Researcher: The target is a glycosyl transferase from Actinomycetes.

Target sequence: MPETVINVCFHGIGTPRRELEPGEAPYWISVDTYHRVLDDLASWPKPVRISFDDGNASDVEIGLPGLLSRGLTADFFVLAGRLGHAGSLDEPAVKELVASGMTVGTHGMNHIPWRGLDPATNRAELVDARARIAAVTGTAVDAAACPLGRYDRRLLGDLRRFGYRRVYTSDRRATDPTAWLQPRFSIRAEDTPESFRAQATAVPPPARRARDAAKGLIKRWR

Starting minibinder sequence: SITRRRSEENEYQIRYLERALAEAQRRLAREKDPEGPRGQKIKVQIRRLKRAIRVLKRQLKANQAQ

Modeller: All structures and binding effects discussed here are computed, not measured.

Researcher: Does Y12F, in the binder's first helix, make it a weaker binder?

Modeller: Yes, it is predicted to be weaker. The edit keeps the aromatic ring and removes its hydroxyl. Neither design can be placed reliably on the target, so contacts cannot explain the loss. The starting design remains the current lead.

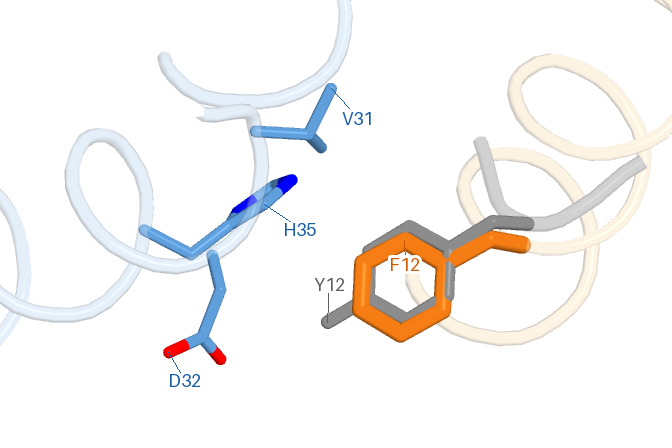
Binder edit Y12F with target V31, D32 and H35, showing the old side chain in gray, the new one in orange and target residues in blue. Throughout, dashed lines are the polar contacts of just the one model drawn; only those that persist from model to model count as bonds in the text.

Researcher: Does the E9I mutant hold on to the target more tightly?

Modeller: Seemingly not; its predicted grip loosens. An acidic side chain on the first helix becomes branched and nonpolar, but the binding arrangement is still too uncertain to show why that hurts. E9 stays.

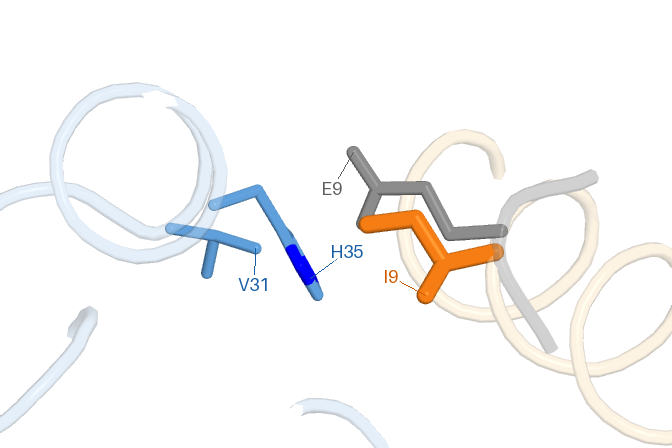
Binder edit E9I with target V31 and H35, the old binder overlaid on the new pose.

Researcher: Describe how Q45L binds compared with the current lead.

Modeller: It is expected to bind more weakly. Leucine lacks the hydrogen-bonding amide of this second-helix glutamine, though without a dependable placement no lost contact can be named. The edit is dropped.

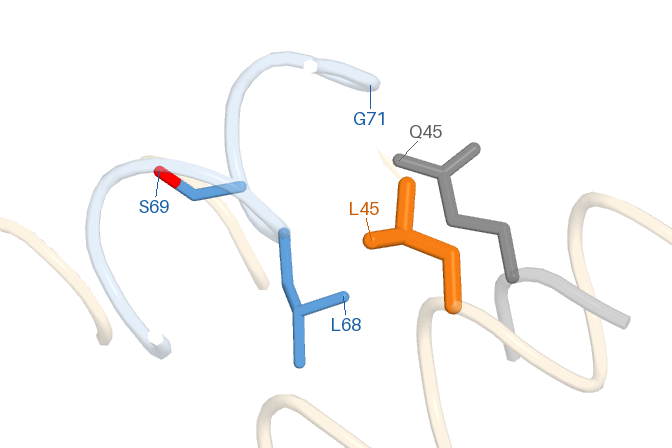
Binder edit Q45L with target L68, S69 and G71.

Researcher: Tell me whether L17K affects binding.

Modeller: It seems to: predicted binding weakens. Lysine puts a positive charge at a nonpolar position on the first helix. Where this mutant sits on the target is unclear, which leaves the cause open. L17 is kept.

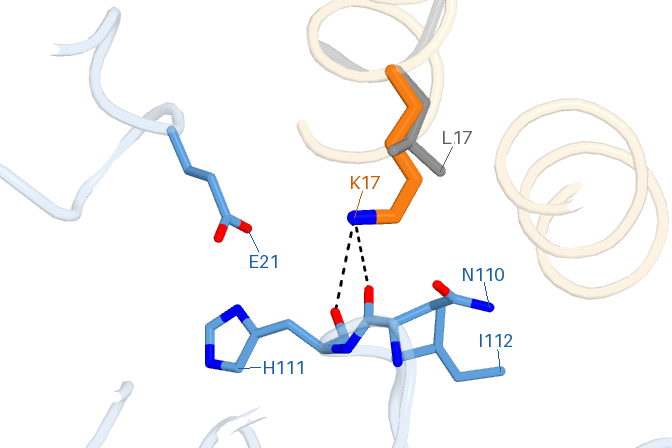
Binder edit L17K with target E21, N110, H111 and I112, the old binder overlaid on the new pose.

Researcher: Does Q45M make this a weaker binder?

Modeller: Yes, weaker in the prediction, again with no trustworthy placement. Both methionine and leucine do worse than glutamine here, which suggests that its polar amide is useful. The starting design is still the current lead.

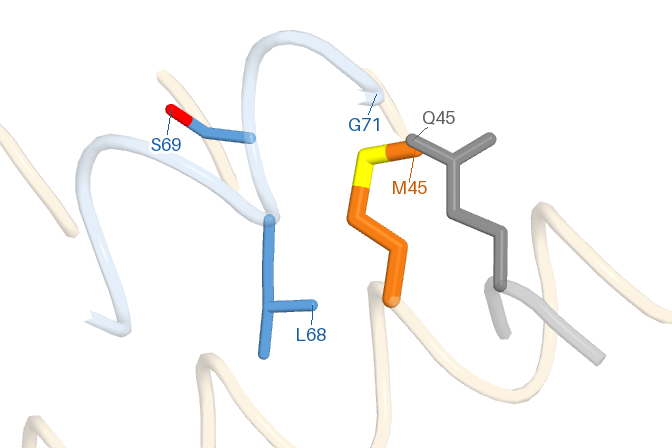
Binder edit Q45M with target L68, S69 and G71.

Researcher: Does the N10L mutant hold on more tightly?

Modeller: Seemingly yes, and the predicted gain is large. The binder now takes a well-defined position, with L10 on its first helix resting against target E61. Leucine may suit the nonpolar stem of that glutamate, and it also favors a helix more than asparagine does. Either effect could contribute. N10L becomes the current lead.

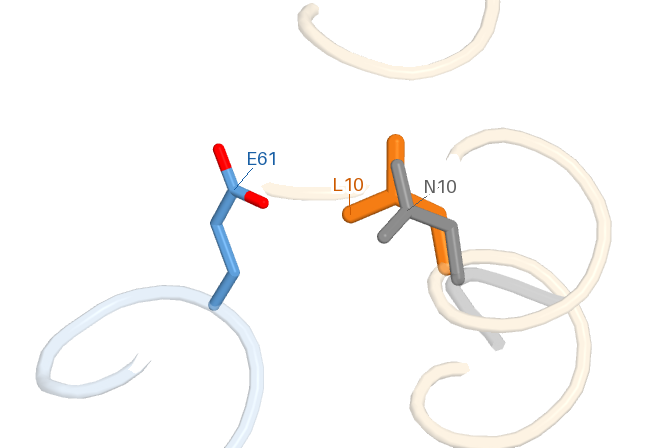
Binder edit N10L with target E61.

Researcher: How does adding I2W compare with the current lead?

Modeller: That mutant is modelled to bind more weakly. Near the start of the first helix, tryptophan lies against target R17, as isoleucine does. Elsewhere, binder R51 gains contact with target A99, but binder E9 and Y16 lose their packing against target V31 and R70, and binder Q13 loses its hydrogen bond to target H35. The bulky ring may shift the helix. I2 stays.

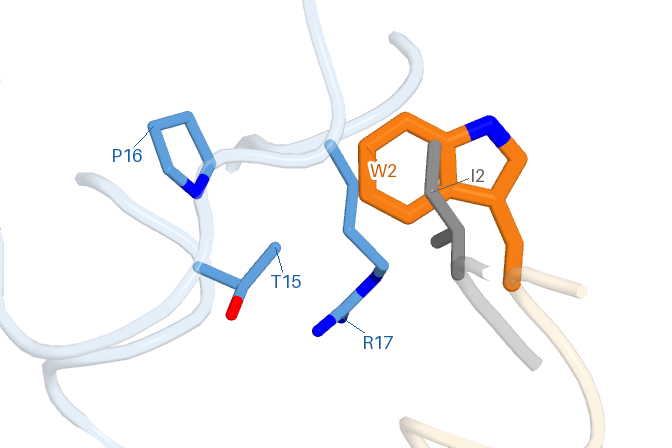
Binder edit I2W with target T15, P16 and R17.

Researcher: Tell me whether Y12L changes binding.

Modeller: It appears to: computed binding weakens. Tyrosine lies against target V31 and H35, whereas leucine meets V31 and D32. Binder E9 gains contact with target G14, and binder Q13 and Y16 form hydrogen bonds to the target's I62 backbone and D32, respectively. However, binder R6, L10 and Q13 no longer rest against target R17, E61 and P65. The helix seems to settle less favorably, and Y12 is kept.

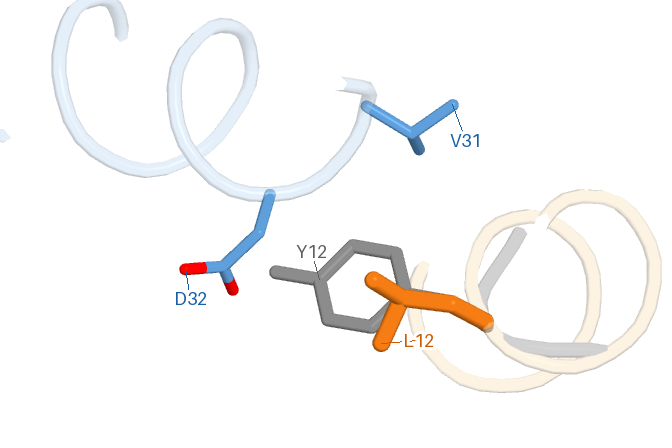
Binder edit Y12L with target V31 and D32, the old binder overlaid on the new pose.

Researcher: Does R48Y weaken binding?

Modeller: Yes, the predicted loss is large. From the second helix, arginine leans on target L68 and S100 and hydrogen-bonds to the S100 backbone. With tyrosine, the binder can no longer be placed reliably. A rigid ring probably cannot match the reach of arginine's flexible chain and hydrogen-bonding tip. R48 stays.

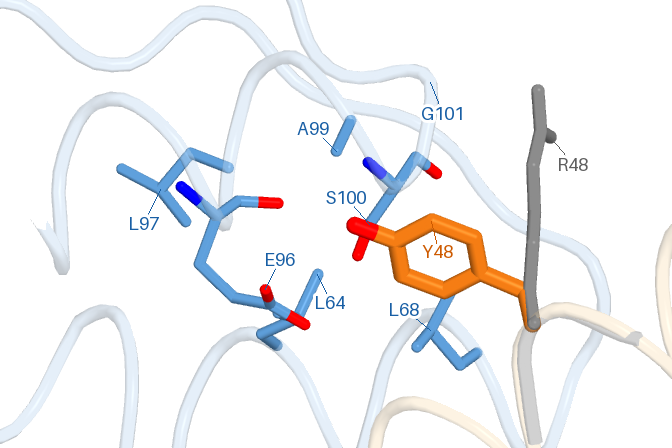
Binder edit R48Y with target L68, E96, A99 and S100, the mutant overlaid on the earlier design's pose.

Researcher: Does the A20Y mutant grip the target more tightly?

Modeller: Seemingly not; its modelled grip loosens sharply. Alanine's methyl group on the first helix sits against target S69, while the mutant has no clear binding position. There may be too little room for a large ring, so the current lead keeps A20.

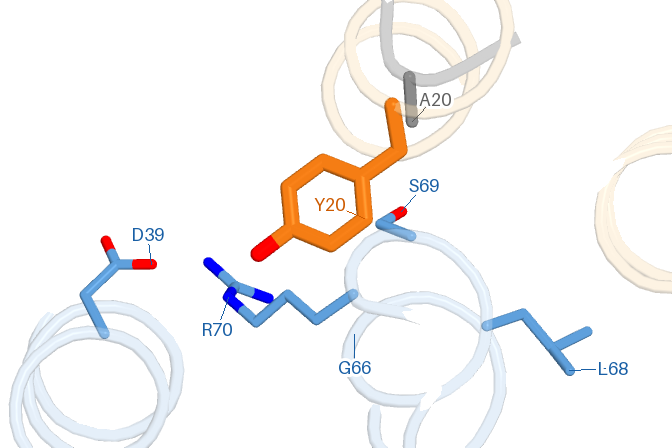
Binder edit A20Y with target G66, L68, S69 and R70, the mutant overlaid on the earlier design's pose.

Researcher: Describe how Y16N binds relative to the current lead.

Modeller: It is predicted to bind far more weakly. This first-helix tyrosine lies against target H35, S69 and R70 and hydrogen-bonds to R70. With asparagine, the placement becomes uncertain. A short polar side chain may offer too little nonpolar surface or support the helix poorly. The edit is discarded.

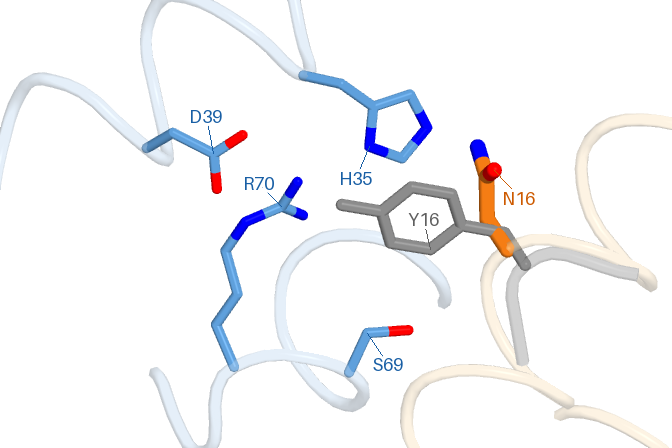
Binder edit Y16N with target H35, D39, S69 and R70, the mutant overlaid on the earlier design's pose.

Researcher: Tell me whether Y16L affects binding.

Modeller: It seems to: predicted binding improves. Leucine keeps the contact with target S69 but gives up H35 and R70. Binder R51 gains contact with target A99, while binder E9 loses a hydrogen bond to target T15. These contacts do not fully explain the gain. Taken with Y16N, it suggests that nonpolar bulk and helix support matter more here than tyrosine's hydrogen bond. The current lead is now N10L/Y16L.

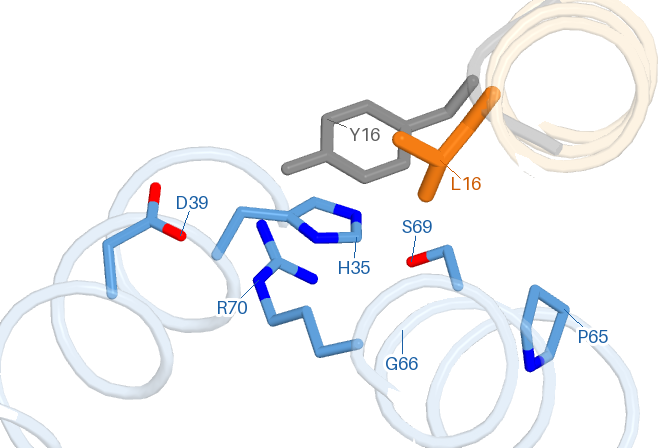
Binder edit Y16L with target H35, P65, S69 and R70.

Researcher: Does Q13S make this a weaker binder?

Modeller: No, a stronger one, by prediction. On the first helix, glutamine hydrogen-bonds to target H35 and touches I62 and P65. Serine keeps the P65 contact and bonds instead to the backbone of target E61. Binder E9 also gains hydrogen bonds to the side chain and backbone of target T15, plus contact with target I62. The shorter residue may let the helix seat better. N10L/Q13S/Y16L becomes the current lead.

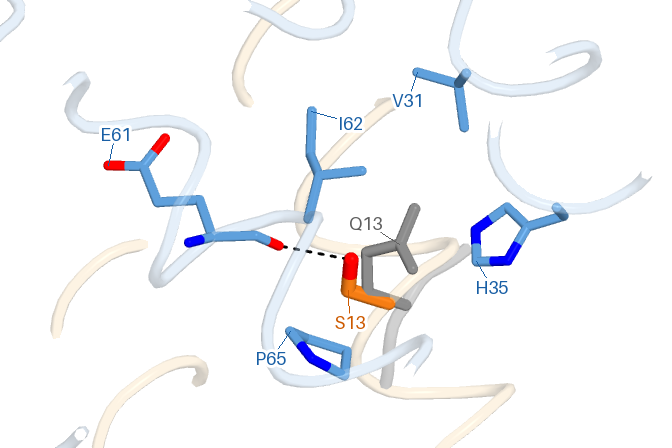
Binder edit Q13S with target H35, E61, I62 and P65.

Researcher: On this background, does the Y12L mutant hold on more tightly?

Modeller: Seemingly not; its predicted grip stays similar. Leucine only grazes target V31, where tyrosine rests against both V31 and H35. The same edit is harmful before Y16L and Q13S are in place, so the interface may now depend less on this ring. The current lead is unchanged.

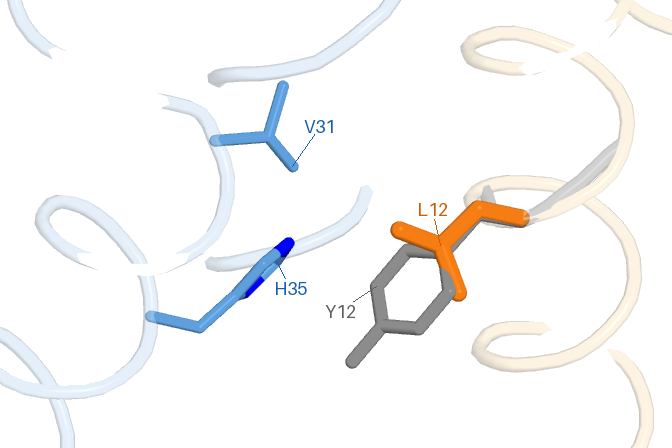
Binder edit Y12L with target V31 and H35.

Researcher: Describe how Y12F binds compared with the current lead.

Modeller: It is expected to bind about as well. Phenylalanine preserves the contacts with target V31 and H35, so the hydroxyl seems dispensable here, although removing it sets the starting design back. Y12 stays.

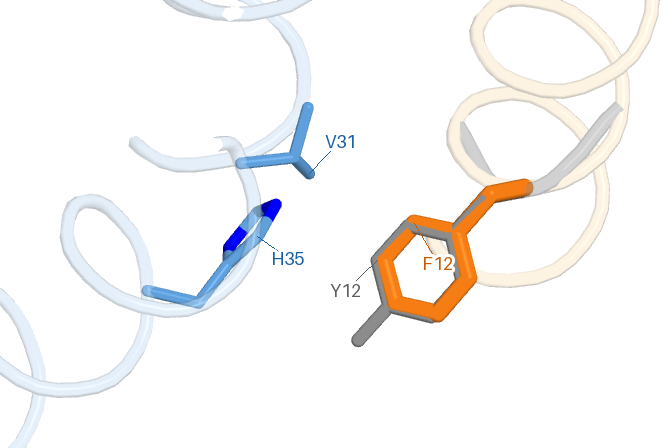
Binder edit Y12F with target V31 and H35.

Researcher: Which design is best overall?

Modeller: N10L/Q13S/Y16L, which is predicted to bind far better than the start and has a confidently modelled interface.

Its sequence is: SITRRRSEELEYSIRLLERALAEAQRRLAREKDPEGPRGQKIKVQIRRLKRAIRVLKRQLKANQAQ

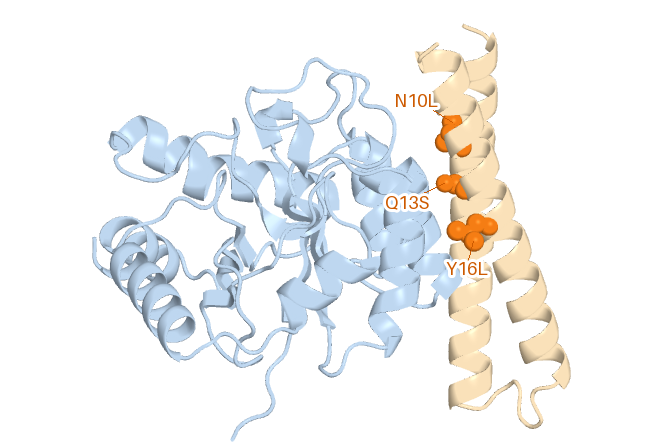
The whole final complex, with the target pale blue, the binder pale orange and the side chains changed by N10L/Q13S/Y16L as orange spheres.

Researcher: What does this target want from a binder?

Modeller: The predictions favor a first helix with compact, mostly nonpolar side chains along the target's E61 to S69 stretch. That means binder L10 against target E61, a small hydrogen-bonding S13 at the E61 backbone, L17 against target P65 and L68, and L16 and a small A20 against target S69. Nearby, binder E9 hydrogen-bonds to target T15, and binder R6 forms a salt bridge with target E61, though it also lies near the like charge of target R17.

On the second helix, they favor long polar side chains that reach the target's backbone: binder Q45 to target L68, and binder R48 to target S100. Binder L49 rests on target L68, and binder R51 pairs with target E96, but no mutant tests these two or R6.

The predictions argue against large rings at binder positions 2, 20 and 48, and against asparagine at 10 or 16. They also disfavor lysine at 17 and the nonpolar replacements at 9 and 45, although that evidence comes from designs with uncertain placement. Binder position 12 tolerates phenylalanine or leucine in the best design, with no predicted gain from either.